Client: How does a small helical protein get a grip on a surface of strands and flanking loops, where acidic, basic, polar and aromatic side chains are all mixed together? That is the problem at this site on the ferroxidase from Puccinia coronata f. sp. avenae.

The target sequence is: MTLGHNQPSLPSDSHMKRVYFSSHSCPPPSFTASNLDIQEFHQISDQTLDSLSEILERLVELDHPKVTGWDVDYSSGVMNFSLGDHGTYVLNKQPPNKQIWLSSPFSGPKRFDYDKEQKCWFYGREGSELMSLLRTEIDKILEDNSFSSLLTHHS

The starting design, a 94-residue minibinder, is: SQSPEEILEEFSKEKDRLLKEFLAAGGDKGFEEFAEKLKSAYAEFRRKVKALGLSKSSLAAFINHAEMQIHDVGEENENLKPYVKKVLKAFRHQ

A model of the two together, with the target as the first chain:
């Protein structure tokens, strides 16, 4: 990959709107941890992990040379996403903290809180948004945007 | 044989002992020695928990809990953070 990233020389900054959603090309917005009750936490986290599981199942089924031997398993609030020789992502619900915990084989552990207004999981210490982090890391391994495309068309 | 909860608790206690030892020495030296001891404790944890034949999901959850504890050492002790990251990185892609 070349380092020839063009610095954005936007023609005007007065019309820059933040697109609410997991950002594809913009920095994540400022996030605020919502005060969830436990029932809300389970509903939202289950929905997140169920959706991600479906997307990853589609990813590993692609006729793509780099996903050979990849596998996803999601049960009992724990997702195990194996990328062959690249390692394994683990995501699990952590109900006492009302968080999703991630172990990334590339960037290590993250603790995500939920922002109900922006409808996303974020790690406040880094400003990371869960789906953006996965998008960046997985597309880098695939060397294309196959995963990002699945995220966009699924939701 | 030990349960995975007992193995995790042993790791937690050793991690705490190592941190206490580091802080008792002033908390401003012995960074590499701390990191190597923590790495060894975590390697022993991984060996023991992997030997139990747990389901894929259960093994992953116990490993994630231990890694979060290691991560917390660096979050609670800024001068250790680069060394803690090095410990975690040593086990990535395993």
């Amino acid at each position: 990959m070349t380092l020839g990233h063009n610095q954005p020389s936007l023609p005007s900054d007065s019309h820059m709107k933040r697109v609410y959603f997991s950002s594809h090309s913009c920095p994540p917005p400022s996030f605020t941890a919502s005060n969830l009750d436990i029932q809300e936490f389970h509903q939202i986290s289950d929905q997140t992990l169920d959706s991600l599981s479906e997307i990853l199942e589609r990813l590993v089924e692609l006729d793509h040379p780099k996903v050979t031997g990849w596998d996803v398993d999601y049960s009992s609030g724990v997702m195990n996403f194996s990328l062959g020789d690249h390692g394994t992502y683990v995501l699990n619900k952590q109900p006492p903290n009302k968080q999703i915990w991630l172990s990334s084989p590339f960037s290590g552990p993250k603790r995500f809180d939920y922002d109900k207004e922006q409808k996303c999981w974020f790690y406040g210490r880094e400003g990371s948004e869960l789906m953006s982090l996965l998008r960046t890391e997985i597309d880098k391994i695939l060397e294309d945007n196959s995963f990002s495309s699945l995220l966009t068309h699924h939701s | 044989s030990q349960s995975p909860e007992e193995i995790l608790e042993e790791f937690s206690k050793e991690k705490d002992r190592l941190l206490k030892e580091f802080l008792a020495a002033g908390g401003d030296k012995g960074f590499e020695e701390f990191a190597e001891k923590l790495k060894s404790a975590y390697a022993e944890f991984r060996r023991k928990v992997k030997a139990l034949g747990l389901s894929k999901s259960s093994l992953a959850a116990f490993i994630n809990h231990a890694e979060m504890q290691i991560h917390d050492v660096g979050e609670e002790n800024e001068n250790l953070k680069p060394y803690v990251k090095k410990v975690l990185k040593a086990f990535r892609h395993q």

Consultant: The structures and binding effects we discuss are all computed, and none is measured. The starting design has no reliably placed position on the target. We compare each swap with the working design, meaning the best one so far.

Client: Does H71Y, in the binder's helix 3, weaken or strengthen predicted binding?

Consultant: It weakens it. Tyrosine puts a larger phenol ring in place of histidine's imidazole, but neither version docks convincingly, so I cannot point to a contact as the cause. His71 stays.

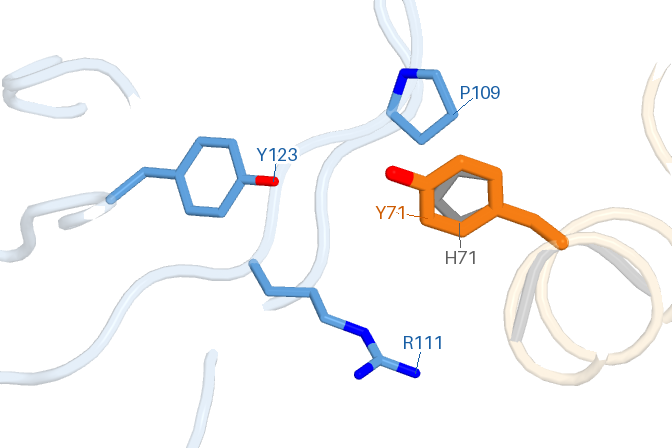
H71Y near target Pro109, Arg111 and Tyr123, with the old binder laid onto the new pose; in close-ups the old side chain is gray, the new one orange and the target's residues blue. These views use one predicted model apiece and draw its polar contacts as dashes; the description keeps to bonds found in a majority of the models.

Client: Is M68F, in the same helix, expected to make the binder stick better?

Consultant: No, predicted binding stays roughly where it was. A flexible, greasy side chain becomes a rigid aromatic one, and the binder's placement is uncertain with either. We keep Met68.

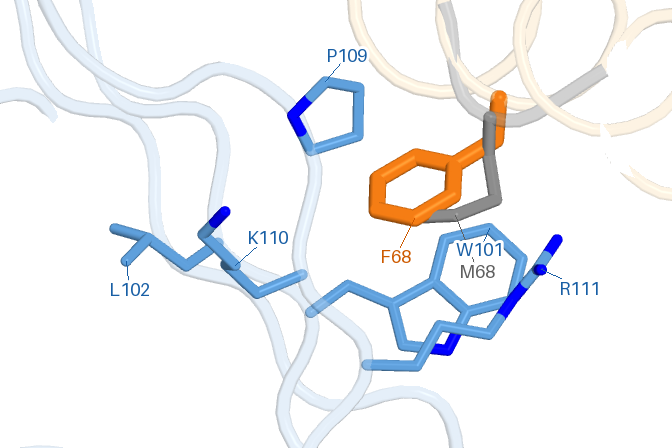
M68F with target Trp101, Leu102, Pro109, Lys110 and Arg111.

Client: Suppose S57A were present, also in helix 3. Would the predicted binding be poorer?

Consultant: No, about as good as before. Alanine generally suits a helix but lacks serine's hydroxyl. Without a dependable pose I cannot tell whether either property matters here, and Ser57 remains.

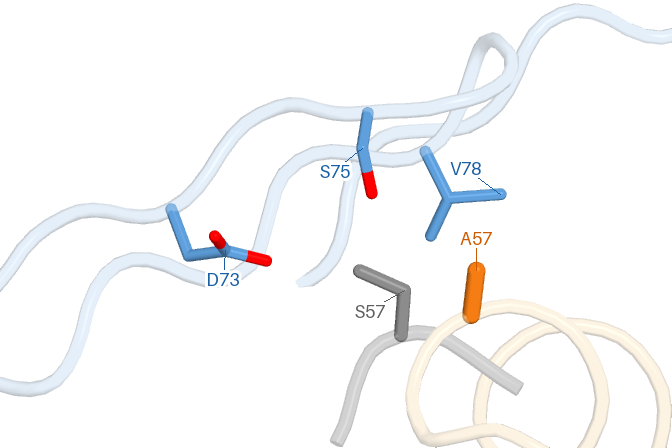
S57A with target Asp73, Ser75 and Val78.

Client: Compare E67K with the working design. Which is predicted to bind more tightly?

Consultant: The working design. The swap reverses a charge on helix 3, but both complexes are too uncertain to show what that disturbs. Glu67 stays.

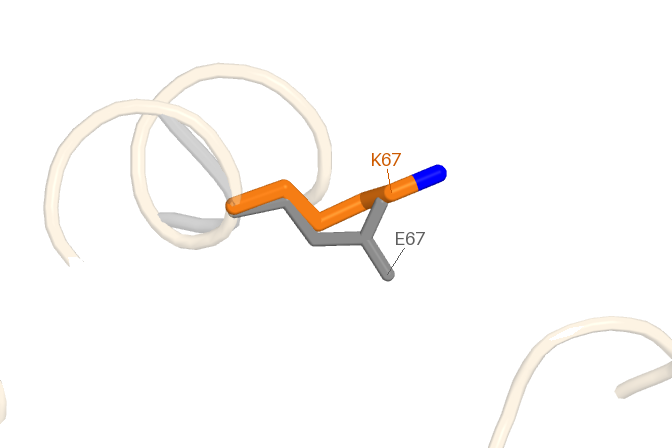
E67K with the old binder laid onto the new pose and no target residue close enough to draw.

Client: How is computed binding affected by E75H, further along that helix?

Consultant: Negatively. A carboxylate gives way to a mostly neutral ring. Losing the charge may matter, though there are no trustworthy contacts to confirm it. We retain Glu75.

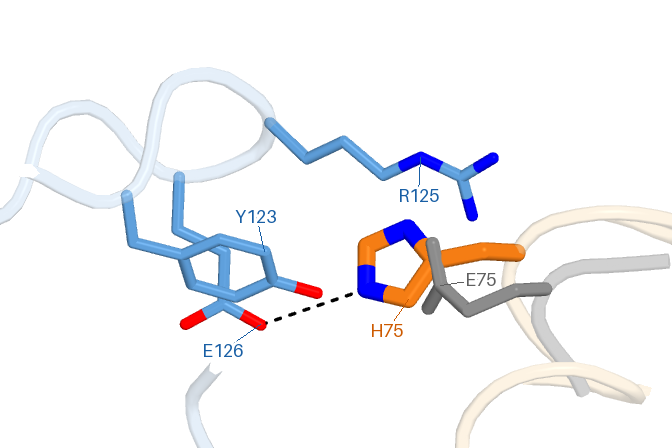
E75H with target Tyr123, Arg125 and Glu126.

Client: Is F31P, in helix 2, likely to gain or lose affinity?

Consultant: Likely neither; predicted affinity holds. Proline usually strains a helix, and this swap also removes a large hydrophobic ring. The binder is poorly placed both ways, so a level result says little about the fold. Phe31 is kept.

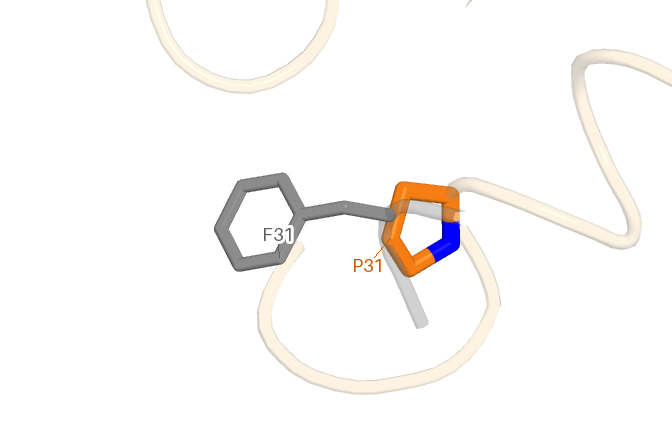
F31P, with no target residue close enough to draw.

Client: Does E67P weaken or strengthen the modelled binding?

Consultant: It weakens it. Proline removes both the charge and a backbone hydrogen-bond donor from helix 3. Since lysine also fares worse, losing glutamate could be the shared cause, but the docking is too doubtful to tell. The swap is dropped.

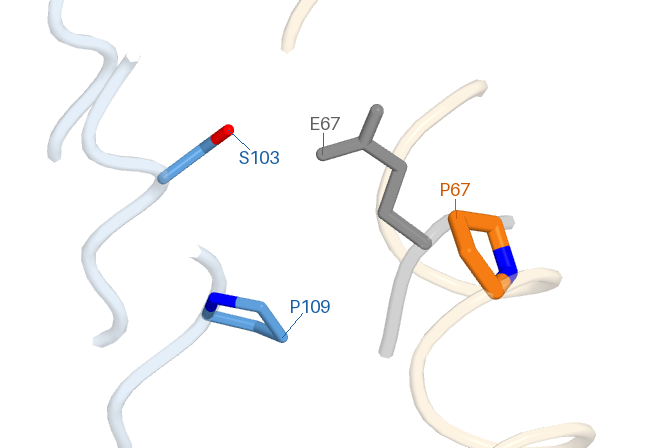
E67P with target Ser103 and Pro109.

Client: Would M68I be expected to improve the binder's hold?

Consultant: No, it makes predicted binding worse. Isoleucine is hydrophobic too, but branches next to the backbone, unlike methionine or phenylalanine. Shape may therefore matter, although no settled pose supports that inference. Met68 stays.

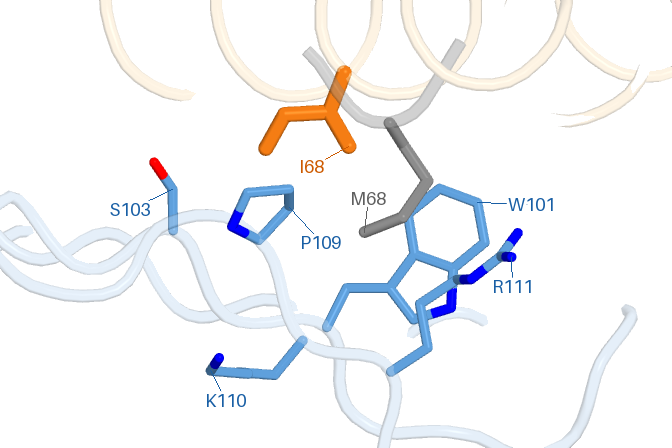
M68I with target Trp101, Ser103, Pro109, Lys110 and Arg111.

Client: Suppose we had H93K, in the loop at the binder's C-terminal end. Is that a poorer binder in the predictions?

Consultant: No, it is predicted to be about as good. A ring becomes a long, positively charged chain, and neither version finds a clear seat on the target. The working design is unchanged.

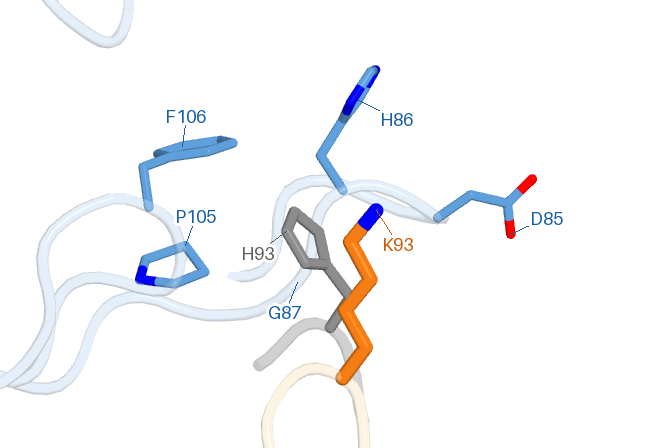
H93K with target Asp85, His86, Gly87, Pro105 and Phe106.

Client: Between E67Y and the working design, which has the tighter computed binding?

Consultant: The working design does. Again there are no reliable contacts to read. Still, a basic residue, a proline and an aromatic all fall short at binder position 67, which suggests that glutamate itself contributes something. We keep it.

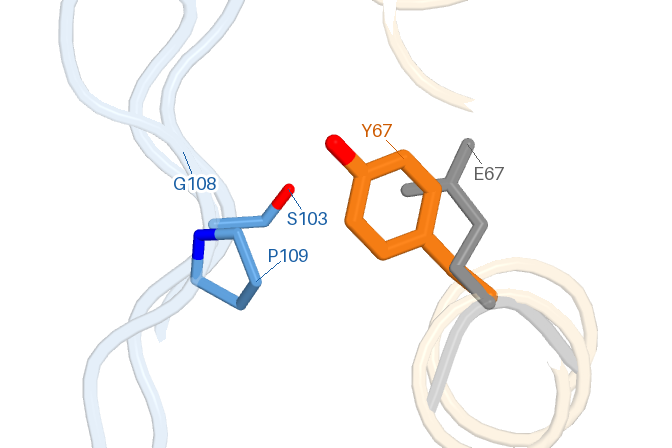
E67Y near target Ser103, Gly108 and Pro109, with the old binder laid onto the new pose.

Client: What does D72E, in helix 3, do to predicted binding?

Consultant: It affects it negatively. The charge is the same and the side chain is one methylene longer, so reach or flexibility may be the issue. With both poses in doubt, that is only an inference. Asp72 stays.

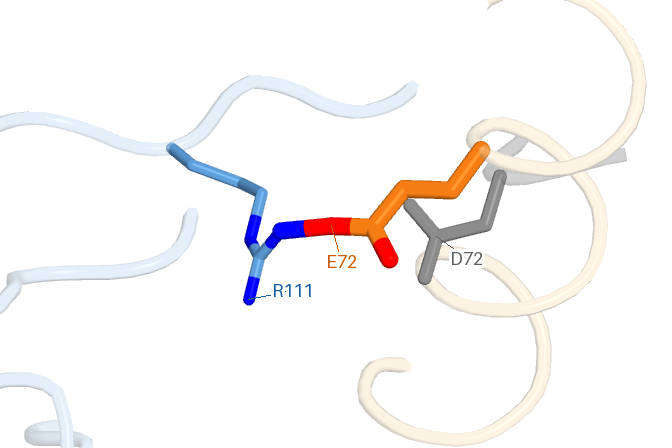
D72E with target Arg111.

Client: Is K81E, in helix 4, likely to gain or lose affinity?

Consultant: It is predicted to gain. The binder now takes up a credible pose, yet its Glu81 makes no consistent contact with the target, so direct contacts do not explain the result. The charge reversal might help through longer-range electrostatics or through the binder's own structure. K81E enters the working design.

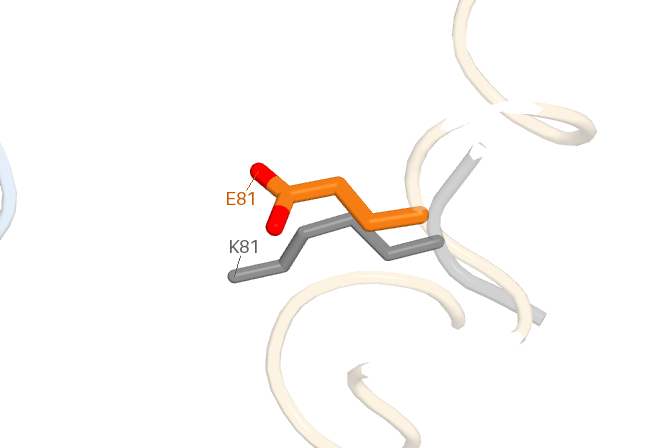
K81E, with no target residue close enough to draw.

Client: Does K56F, in helix 3, weaken or strengthen predicted binding?

Consultant: It weakens it sharply. The binder's Lys56 forms a salt bridge with target Asp71 and rests against target Asn80. With phenylalanine there, the pose becomes unreliable again. A nonpolar ring cannot pair with a carboxylate and probably suits this polar stretch of strand badly. Lys56 stays.

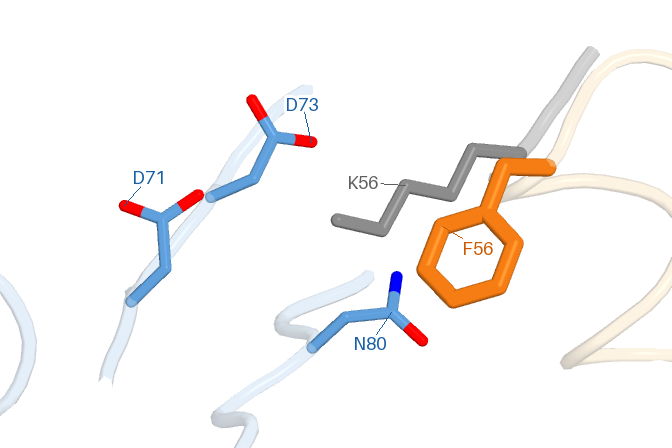
K56F with target Asp71, Asp73 and Asn80.

Client: Should R92F, in the C-terminal loop, make the binder stick better in the model?

Consultant: Yes, it improves predicted binding. The binder's Arg92 lies against target Pro105 and Ser107 and hydrogen-bonds to the backbone of Phe106. Phe92 gives up that bond but covers more of the target loop, touching Pro105, Phe106, Ser107 and Gly108. A flat ring plausibly fits this uncharged loop better than a flexible cation.

Elsewhere, binder Glu67 comes to rest on target Pro109, while binder Lys56 loses its salt bridge with Asp71. The net effect is favorable, and R92F is carried forward.

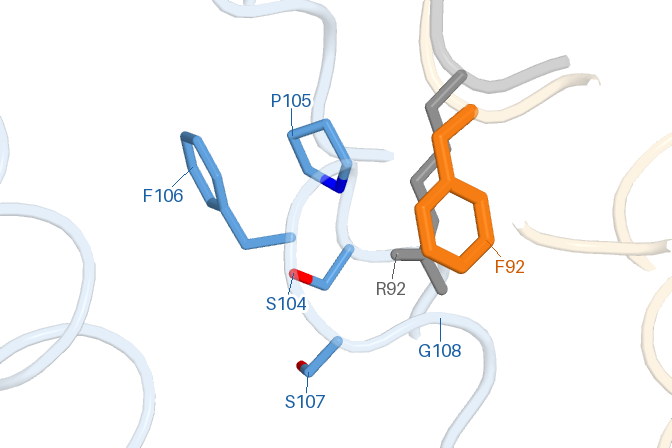
R92F with target Ser104, Pro105, Phe106, Ser107 and Gly108.

Client: Suppose M68F were put into this working design. Would it be predicted to bind more poorly?

Consultant: Yes, much more poorly. Met68 and Phe68 both sit against target Trp101, Pro109, Lys110 and Arg111, so the differences lie elsewhere. Binder Lys56 loses touch with target Asn80, binder His65 with Trp101, and binder Glu67 with Pro109.

I infer that the rigid ring shifts helix 3, whereas methionine can bend to fit. The same swap looks neutral in the starting design, perhaps because that has no settled fit to disturb. We keep Met68.

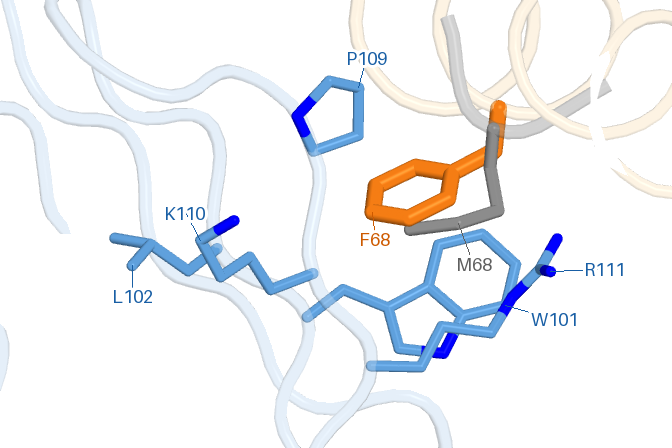
M68F with target Trp101, Leu102, Pro109, Lys110 and Arg111.

Client: Now compare H93K with the current working design. Which is expected to bind more tightly?

Consultant: The H93K variant. The binder's His93 leans on target His86 and hydrogen-bonds to its backbone, while Lys93 keeps only the packing. The contacts therefore do not account for the gain. The new positive charge might help, since target Asp85 adjoins His86, but no salt bridge appears. This swap makes no clear difference in the starting design, so its value seems to depend on context. We adopt it.

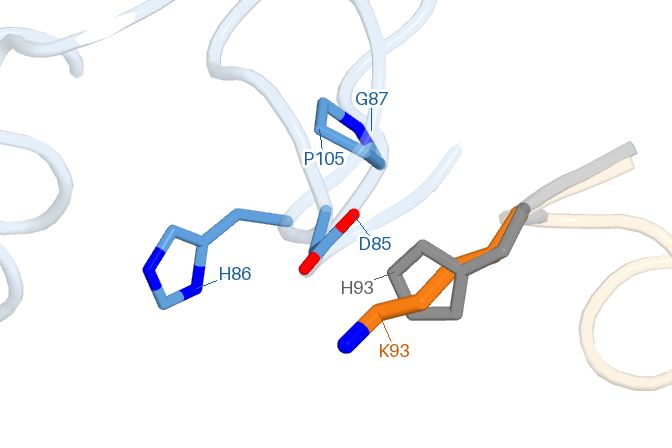
H93K with target Asp85, His86, Gly87 and Pro105.

Client: How is predicted binding affected by N64Q, in helix 3?

Consultant: Positively, and by a large margin. The binder's Asn64 only grazes target Val90, Asn92, Trp101, Leu102 and Ser103. Gln64 hydrogen-bonds to the Val90 backbone and to Asn92 and Ser103, and lies against Trp101. The extra methylene apparently brings the same amide group within reach of its partners on the strands.

Further along the helix, binder Lys56 gains contact with target Asp73, and binder Ser57 hydrogen-bonds to the backbone of target Ser75. N64Q joins the working design.

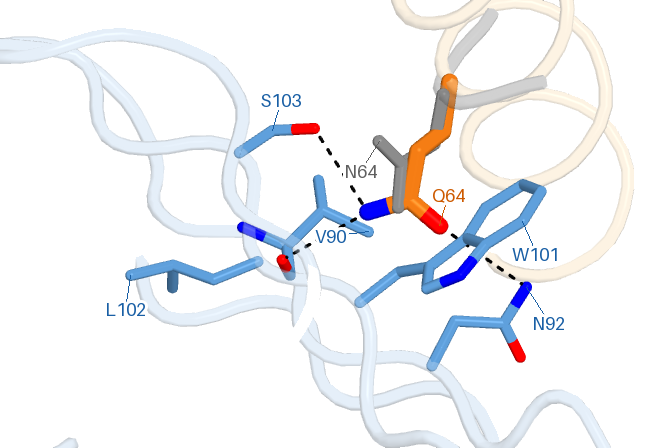
N64Q with target Val90, Asn92, Trp101, Leu102 and Ser103.

Client: Which design comes out best overall?

Consultant: The one with N64Q+K81E+R92F+H93K. It is predicted to bind far better than the start, and its modelled interface is well defined.

Its sequence is: SQSPEEILEEFSKEKDRLLKEFLAAGGDKGFEEFAEKLKSAYAEFRRKVKALGLSKSSLAAFIQHAEMQIHDVGEENENLEPYVKKVLKAFFKQ

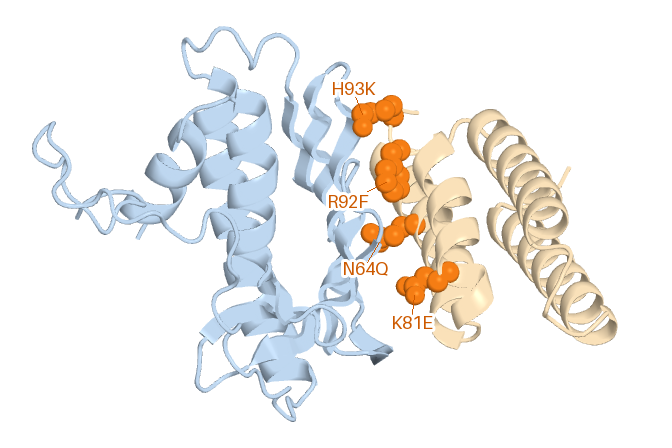
The whole final complex, with the target pale blue, the binder pale orange and the side chains that differ from the start as orange spheres.

Client: So what does this target want from a binder?

Consultant: The predictions favor a helix laid against the strands, with polar side chains of the right length. Binder position 64 wants glutamine's long amide to reach target Val90, Asn92 and Ser103. Position 68 wants flexible methionine against target Trp101, Pro109 and Arg111. Around them, binder Ala60 touches target Val90, His65 touches Trp101, and His71 and Leu88 touch Pro109.

They also favor complementary charges. In the final model, binder Lys56 again pairs with target Asp71, binder Asp72 pairs with Arg111, and binder Glu75 and Glu81 pair with Arg125. Hydrogen bonds link binder Ser57 to target Ser75, Glu67 to Ser103, and both His71 and Glu75 to Tyr123. These contacts may explain some early losses, though only in hindsight.

In the binder's end loop, the predictions favor an aromatic ring at 92 over the target loop from Pro105 to Gly108. At 93 they favor lysine, which finishes against target His86 and hydrogen-bonded to the Pro105 backbone.

The clearest things to avoid are phenylalanine at binder positions 56 and 68. On weaker evidence, from uncertain poses, the predictions also disfavor isoleucine at 68, tyrosine at 71, a longer acid at 72, and replacing the glutamates at 67 and 75.